Substitutions in an antibody Fv designed against a Nostoc TonB domain protein

The target was a TonB C-terminal domain-containing protein from an unclassified Nostoc, possibly a single domain of it: MFDLTQHLEQLNFPSGFSGEIVFEFTLNKGRVGRVVLDEKASTLKDAVVVEKIKRSLLLWRVHPSTTGKVILTLHLHV

The starting antibody Fv, with its heavy (H:) and light (L:) chains each numbered sequentially, was: VH: QVQLQQSGPEDVKPGASVKISCKASGYSITDEFSNWNWVKQSPGKGLEWLAHIYYDDDTDYNPSLKSRATLTVDKSSSTVYLELRSLTSEDSSVYYCARAEYYDSGFIMDYWGQGTTVTVSS VL: DIVMTQTPSSLPVSLGDQASISCRSSQSLSMSTGSNYLEWYLQKPGQSPKLLIYKVSERFSGVPDRFSGSGSGTDFTLKISRVEAEDLGIYYCFQNYITSYTFGAGTKLELK

Here is the predicted structure of the unmutated complex.
Amino acid sequence: MFDLTQHLEQLNFPSGFSGEIVFEFTLNKGRVGRVVLDEKASTLKDAVVVEKIKRSLLLWRVHPSTTGKVILTLHLHV
Amino acid sequence: QVQLQQSGPEDVKPGASVKISCKASGYSITDEFSNWNWVKQSPGKGLEWLAHIYYDDDTDYNPSLKSRATLTVDKSSSTVYLELRSLTSEDSSVYYCARAEYYDSGFIMDYWGQGTTVTVSS
Amino acid sequence: DIVMTQTPSSLPVSLGDQASISCRSSQSLSMSTGSNYLEWYLQKPGQSPKLLIYKVSERFSGVPDRFSGSGSGTDFTLKISRVEAEDLGIYYCFQNYITSYTFGAGTKLELK
Repeated sequence: MFDLTQHLEQLNFPSGFSGEIVFEFTLNKGRVGRVVLDEKASTLKDAVVVEKIKRSLLLWRVHPSTTGKVILTLHLHV
Repeated sequence: QVQLQQSGPEDVKPGASVKISCKASGYSITDEFSNWNWVKQSPGKGLEWLAHIYYDDDTDYNPSLKSRATLTVDKSSSTVYLELRSLTSEDSSVYYCARAEYYDSGFIMDYWGQGTTVTVSS
Repeated sequence: DIVMTQTPSSLPVSLGDQASISCRSSQSLSMSTGSNYLEWYLQKPGQSPKLLIYKVSERFSGVPDRFSGSGSGTDFTLKISRVEAEDLGIYYCFQNYITSYTFGAGTKLELK
């Protein structure tokens, strides 16, 4: 099991941002395919922060048998 | 300026194998944000997505290939290969390579090669 | 696999006409966030396919604004407001939501 929380904790975020960010993304045989911000559910939608997380998710790998959709909620307070 | 140049036409017998190349020029792509795709166009049947490969050899194949295909990438020459084995007349088609780049939540096939015609005849 | 059904298979037009092409998917192409993963490609005679529209309605770089895409879920439409000679060819819809990705059978836009 590859730990998504640890993968994302390596990111450095700009100060002055607070809120929740909700993503939906697909996994295709352990690789992230589609990453979409849930704008309705997110209170923090800064384009720089959002894009940084999207690109980090594209680097994340899990077991190759894993296919499906994931809802990710991040709570930022910086 | 991105260009994808594919290898030339192939005339082969049933049961043979073919290996098609697709060379990319005009860009140096950081690895995780692009993949390379193969698309088949058979007469009268339109387009069929076959497979994609990332720079690190991570691949996904259409099950219609029945494990007869292998994609490889040569990073030093920016060339992707499609090997297709145990050919039948149903494999007679034009085969396109296409680069997909990460753009706004997903990968889109933004550049296509010129196509490679494969003819399988006895 | 997600089956993509295009109508019509052939669309005769005069230059300057509005053209409308339909694409229906056998499953929703929508993520729960509302985004839909449908693309439109044009293949002109003797050429490779070229991307026109992604994410239902986003025109790719260099695509004229006479092309517009719309729809959601399972029903999608490509419209051409004023057909020009350079628009003739075969239009394909394509889902890139879940592998294996699939194309529609194509719609041939041709002169009457």

All structures and binding effects described here were predicted by computation, and none was measured in a laboratory.

The first mutant, H:Tyr102His in CDR-H3, reduced predicted binding. The tyrosine had rested against Leu58 on a target helix. With histidine, the complex could not be placed reliably, so there were no new contacts from which to explain the loss. The starting design remained the parent sequence.

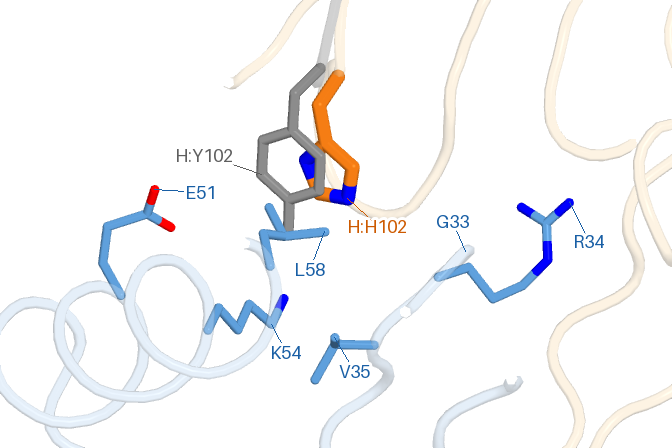
H:Tyr102His near target Val35, Lys54 and Leu58, with the old side chain in gray, the new one in orange and target residues in blue. In every panel, a dashed line is a polar contact in that particular model; a bond that most other predictions lack is treated as absent in the text.

In CDR-H2, H:Asp60Phe was predicted to diminish binding. The aspartate had formed a salt bridge with Lys29 in a target loop, which an uncharged aromatic ring cannot do. That was a plausible cost, although the mutant gave no dependable binding geometry to confirm it. The aspartate was kept.

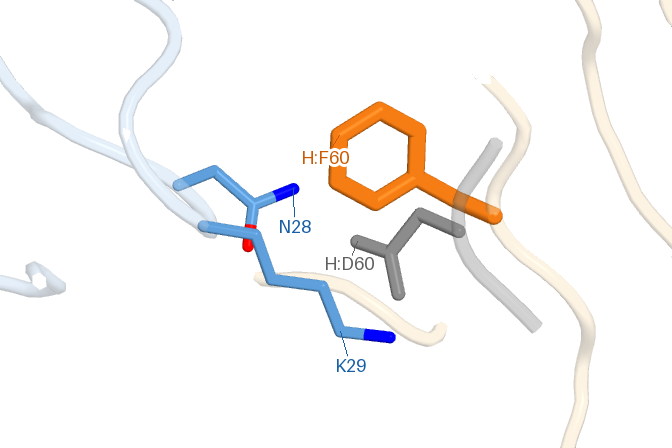
H:Asp60Phe beside target Asn28 and Lys29.

With L:Asn96Gln in CDR-L3, predicted affinity increased. The asparagine had hydrogen-bonded to target Arg34 through both backbone and side chain, whereas the longer glutamine kept only the backbone bond. Elsewhere, L:Met31 gained packing against target Thr26, and L:Ile98 against target Lys69. The benefit may therefore have come from how the neighboring light-chain residues settled. This mutant became the parent sequence.

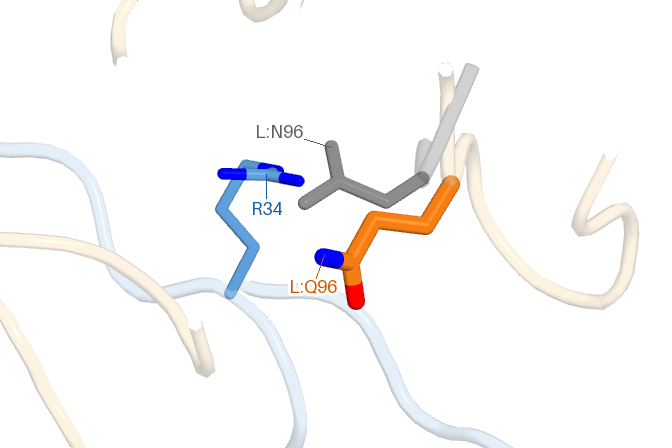
L:Asn96Gln next to target Arg34.

H:Tyr54Leu, in CDR-H2, left predicted binding essentially unchanged. Leucine lay against target Arg31 as tyrosine had, suggesting that this contact did not require an aromatic ring. H:Ser105 lost its hydrogen bonds to the backbone of target Val35, and H:Phe107 lost contact with target Leu58, without an evident penalty. The substitution was not carried forward.

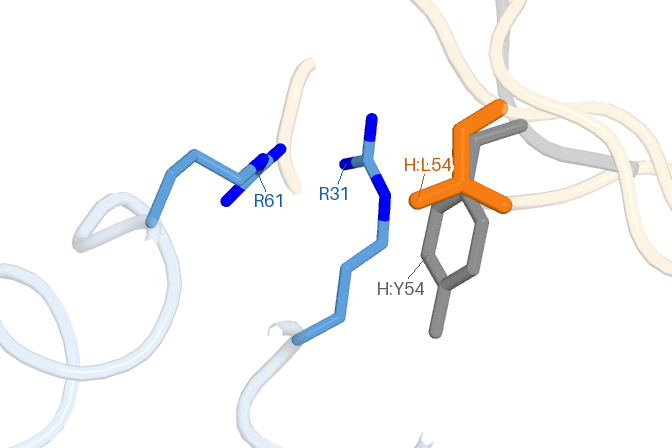
H:Tyr54Leu with target Arg31 and Arg61.

At the same position, H:Tyr54Met also gave about the same predicted affinity as the parent sequence. The flexible methionine gave up the packing on target Arg31 and only grazed target Arg61. Around target Arg34, L:Glu39 gained a salt bridge and L:Gln96 gained packing, while L:Met31 lost its contact. H:Ser105 lost its side-chain bond to target Val35, and H:Phe107 came away from target Leu58. These changes may have offset one another, and tyrosine stayed.

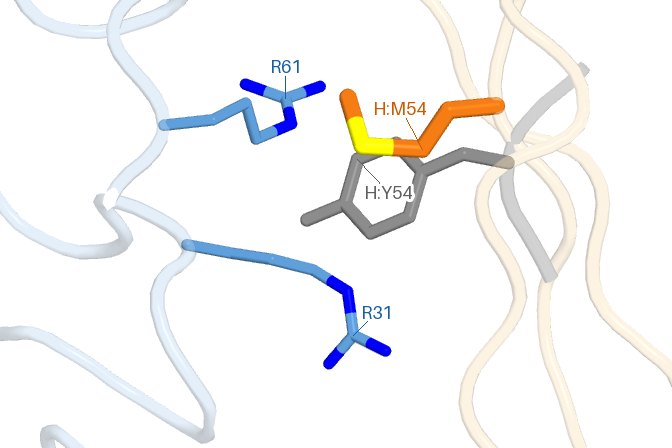
H:Tyr54Met with target Arg31 and Arg61.

The modelled interaction got weaker with L:Ile98Gln in CDR-L3. Isoleucine had packed against target Thr26 and Lys69, but the polar glutamine made only a glancing contact with target Arg34. CDR-L1 exchanged several contacts, with L:Met31 leaving target Thr26, and H:Ser105 lost its side-chain bond to target Val35. The loss of nonpolar packing near target Thr26 was a likely cause, and the substitution was dropped.

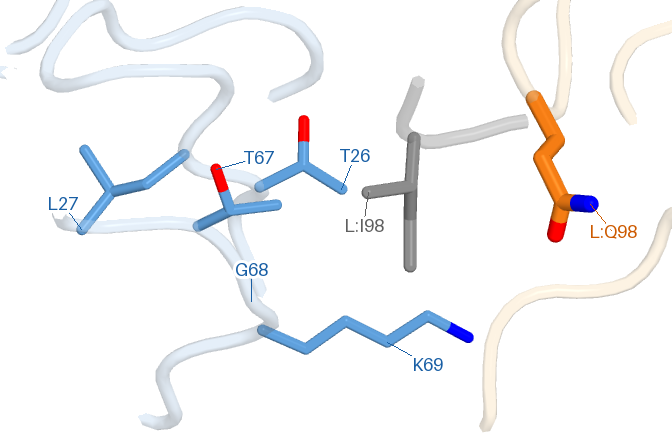
L:Ile98Gln near target Thr26, Gly68 and Lys69.

The CDR-L3 double mutant L:Tyr97Thr/L:Ile98Tyr decreased predicted affinity. The short threonine lost the hydrogen bond that L:Tyr97 had made to target Lys69 and scarcely reached target Arg34. The bulky new L:Tyr98 only brushed target Lys69, where isoleucine had packed against that residue and target Thr26. Other losses included the salt bridge from H:Asp56 to target Arg61 and the backbone bond from L:Thr33 to target Glu24. Neither substitution could be blamed alone, and neither was kept.

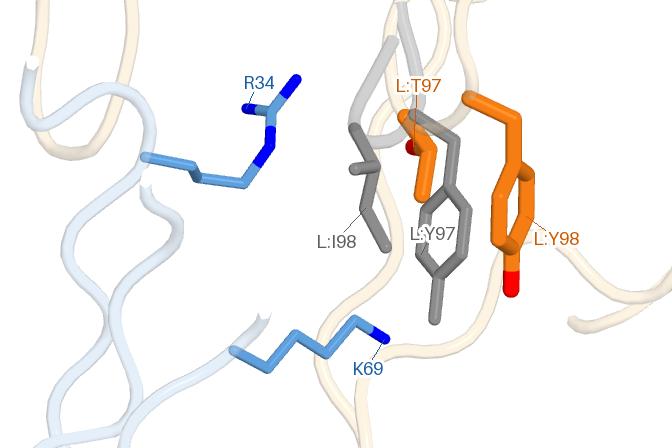
L:Tyr97Thr/L:Ile98Tyr near target Arg34 and Lys69, with the old binder laid onto the new pose.

H:Phe107Leu/L:Met31Glu, spanning CDR-H3 and CDR-L1, made little difference to predicted binding. The phenylalanine had touched target Leu58, while leucine found no stable partner. The methionine had lain across target Glu24, Thr26, Arg34 and Val36, while glutamate formed a salt bridge with Arg34 but sat close to the like charge of Glu24. H:Tyr102 also gained a hydrogen bond and packing with target Glu51. The new attractions may have balanced the repulsion and lost packing, though the separate effects were unknown. The parent sequence stood.

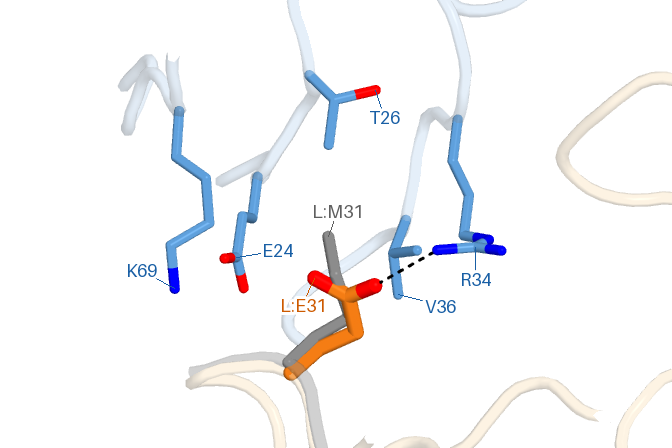
L:Met31Glu among target Glu24, Thr26, Arg34 and Val36.

Predicted affinity held roughly steady with L:Ile98Leu. Leucine preserved the packing on target Thr26 and touched target Gly68 in place of Lys69. Set beside the glutamine mutant, this suggested that the site suited an aliphatic side chain of this size, however it branched. Isoleucine was retained.

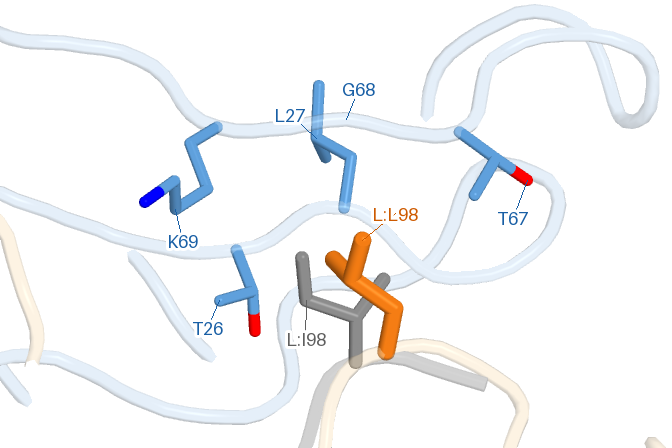
L:Ile98Leu near target Thr26, Gly68 and Lys69.

H:Ser105Thr in CDR-H3 left the modelled interaction about as strong as before. Serine had used its hydroxyl to bond to target Lys54 and the backbone of target Val35. Threonine, with its extra methyl group, traded those bonds for packing on target Val35 and Val36. Both residues paired backbone to backbone with target Val35, and the side-chain exchange appeared to be an even one. Serine stayed.

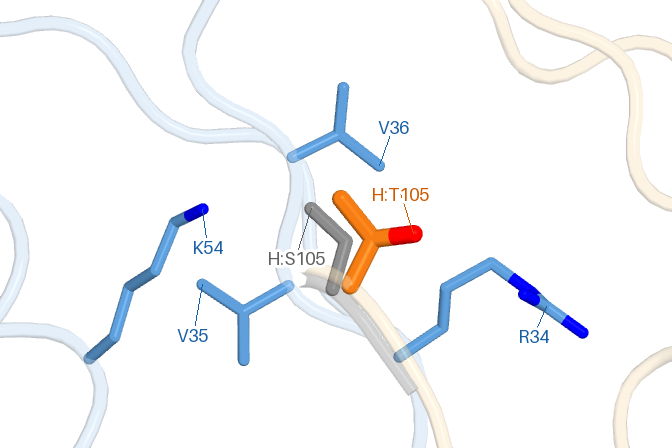
H:Ser105Thr alongside target Val35, Val36 and Lys54.

Predicted binding was reduced by H:Asp56Tyr in CDR-H2. The aspartate had formed salt bridges with target Arg31 and Arg61. Tyrosine still hydrogen-bonded to these arginines, but a neutral hydroxyl was probably a poor replacement for a carboxylate in so positive a patch. H:Ser105 also lost its backbone pairing with target Val35. The mutant was set aside.

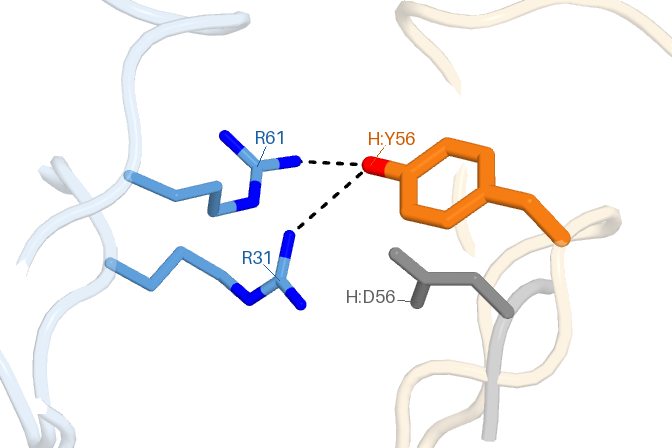
H:Asp56Tyr with target Arg31 and Arg61.

With H:Asp104Gln in CDR-H3, predicted binding was effectively unchanged. The aspartate's salt bridge to target Lys54 gave way to a hydrogen bond from the glutamine backbone to the same lysine. This charge pair apparently contributed little net benefit, as can happen when water competes for the charged groups. The substitution was not adopted.

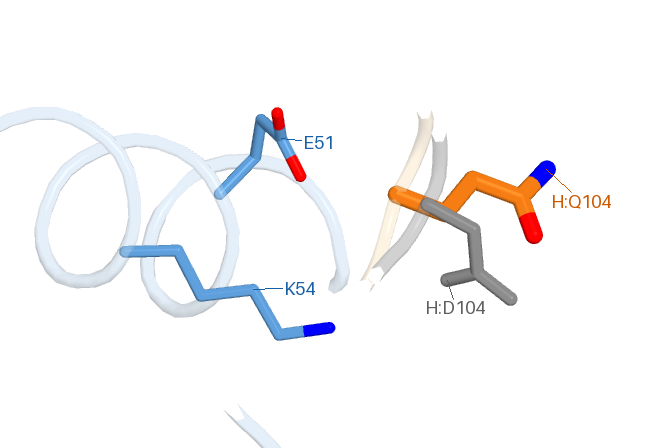
H:Asp104Gln near target Glu51 and Lys54.

H:Gly106Asp, also in CDR-H3, was predicted to boost binding greatly. Glycine, having no side chain, had hardly touched target Arg34. Aspartate packed against that strand residue and formed a salt bridge with it, which was the likeliest source of the gain. The light chain adjusted too: L:Ser32 took over from L:Tyr97 in hydrogen-bonding to target Lys69, L:Ile98 shifted from target Lys69 to Gly68, and L:Met31 left target Thr26. This mutant, which also carried L:Asn96Gln, became the parent sequence.

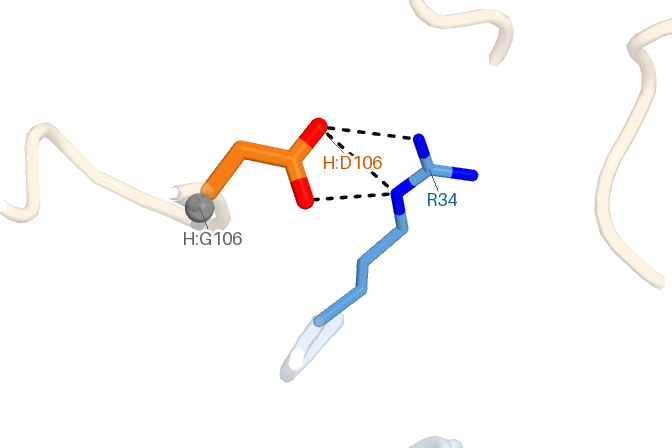
H:Gly106Asp next to target Arg34.

The modelled interaction got stronger with H:Tyr102His/L:Tyr37Phe, in CDR-H3 and CDR-L1. In the parent sequence, H:Tyr102 had bonded to the backbone of target Val35 and leaned on target Leu58. Histidine bonded instead to the backbone of target Gly33 and packed against both Val35 and Leu58. L:Phe37 kept the tyrosine's contacts with target Arg34 and Val36 despite lacking the hydroxyl. New packing joined H:Phe107 to target Gly33, L:Thr33 to target Glu24 and L:Ile98 to target Asn28.

H:Tyr102His alone had reduced predicted binding in the starting design, so its effect may have depended on L:Phe37 or on the substitutions adopted since. The credit could not be divided, and both substitutions entered the parent sequence.

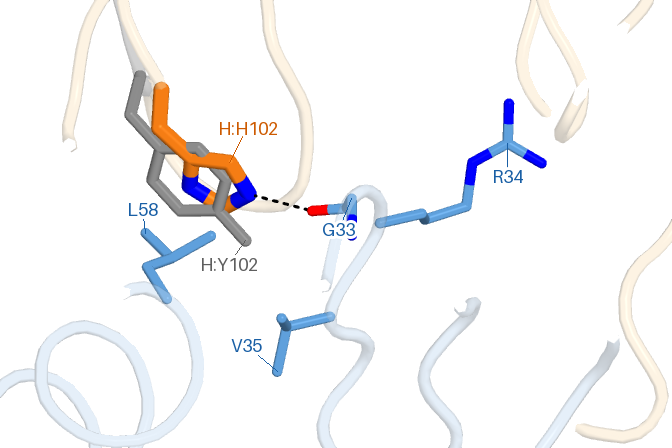
H:Tyr102His among target Gly33, Arg34, Val35 and Leu58.

In CDR-H1, H:Phe33Tyr produced no appreciable change in predicted affinity. Either ring lay against Arg55, Leu58 and Leu59 on the target helix, and the added hydroxyl found no hydrogen-bond partner there. The ring seemed to supply what mattered, and phenylalanine was kept.

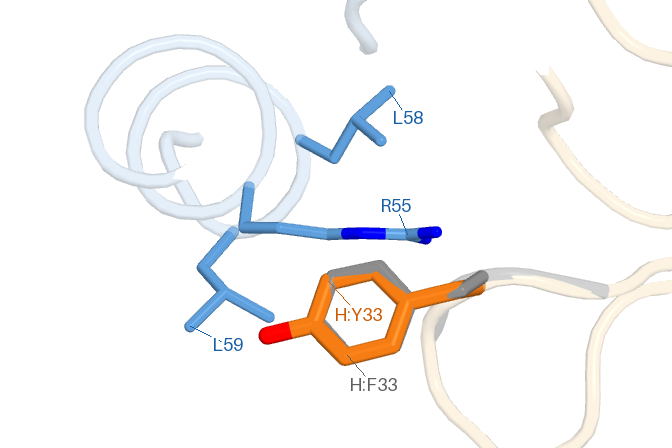
H:Phe33Tyr against target Arg55, Leu58 and Leu59.

Predicted affinity decreased sharply with H:Asp60Met in CDR-H2. The aspartate had made a hydrogen bond to target Asn28 and a salt bridge to target Lys29, whereas methionine merely skimmed Asn28. H:His102 lost its contacts with target Gly33 and Val35, and H:Asp104 its backbone bond to target Lys54. New hydrogen bonds from H:Ser105, L:Thr33 and L:Tyr97 evidently did not compensate. Together with the phenylalanine mutant, this suggested that the target loop favored a small, acidic partner over a larger, nonpolar one. The substitution was rejected.

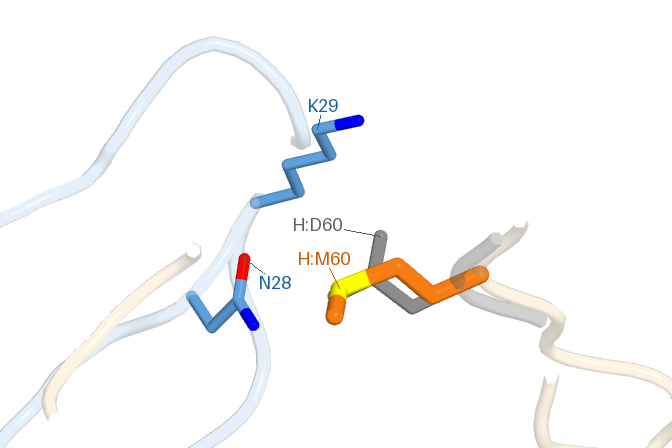
H:Asp60Met beside target Asn28 and Lys29.

The best design overall carried H:Tyr102His/H:Gly106Asp/L:Tyr37Phe/L:Asn96Gln. Its predicted binding was greatly improved over the starting design, and its interface was modelled with confidence.

Its sequence was: VH: QVQLQQSGPEDVKPGASVKISCKASGYSITDEFSNWNWVKQSPGKGLEWLAHIYYDDDTDYNPSLKSRATLTVDKSSSTVYLELRSLTSEDSSVYYCARAEHYDSDFIMDYWGQGTTVTVSS VL: DIVMTQTPSSLPVSLGDQASISCRSSQSLSMSTGSNFLEWYLQKPGQSPKLLIYKVSERFSGVPDRFSGSGSGTDFTLKISRVEAEDLGIYYCFQQYITSYTFGAGTKLELK

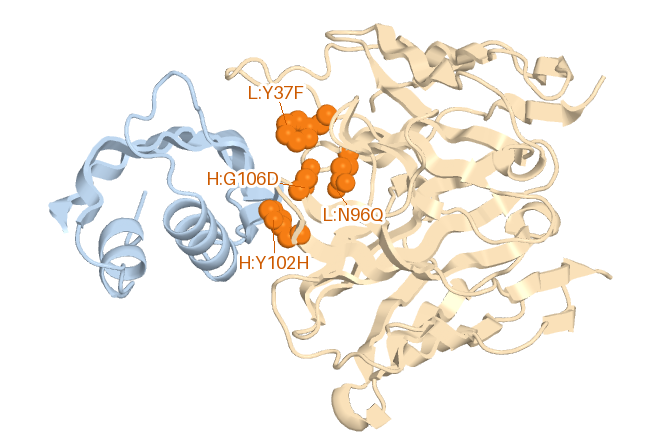
The whole final complex, with the target in pale blue, the binder in pale orange and the side chains that differ from the start as orange spheres.

Above all, the predictions favored acidic side chains facing the target's Lys29, Arg31, Arg34 and Arg61. H:Asp106 against target Arg34 gave the only large single gain. H:Asp60 at target Asn28 and Lys29, and H:Asp56 at target Arg31 and Arg61, were better than the neutral replacements tried. H:Asp58 and H:Glu32 also formed salt bridges in the final model but were never varied. Charge mattered less opposite target Lys54, where H:Asp104 could become glutamine.

Around these charges, the predictions favored an aliphatic residue at L:98, either isoleucine or leucine, against target Thr26. Phenylalanine and tyrosine served equally at H:33 on the target helix, as did serine and threonine at H:105, whose backbone paired with target Val35. H:54 tolerated leucine or methionine without benefit. Glutamine was preferred to asparagine at L:96, while H:His102 and L:Phe37 were supported only as a pair, in a sequence already holding H:Asp106 and L:Gln96.

The predictions argued against bulky neutral residues at H:56 and H:60, glutamine at L:98, the pair L:Tyr97Thr/L:Ile98Tyr, and H:His102 on its own in the starting design. They also suggested checking the neighbors of any new acid: glutamate at L:31 reached target Arg34 but lay close to target Glu24, and the mutant carrying it showed no gain in predicted binding.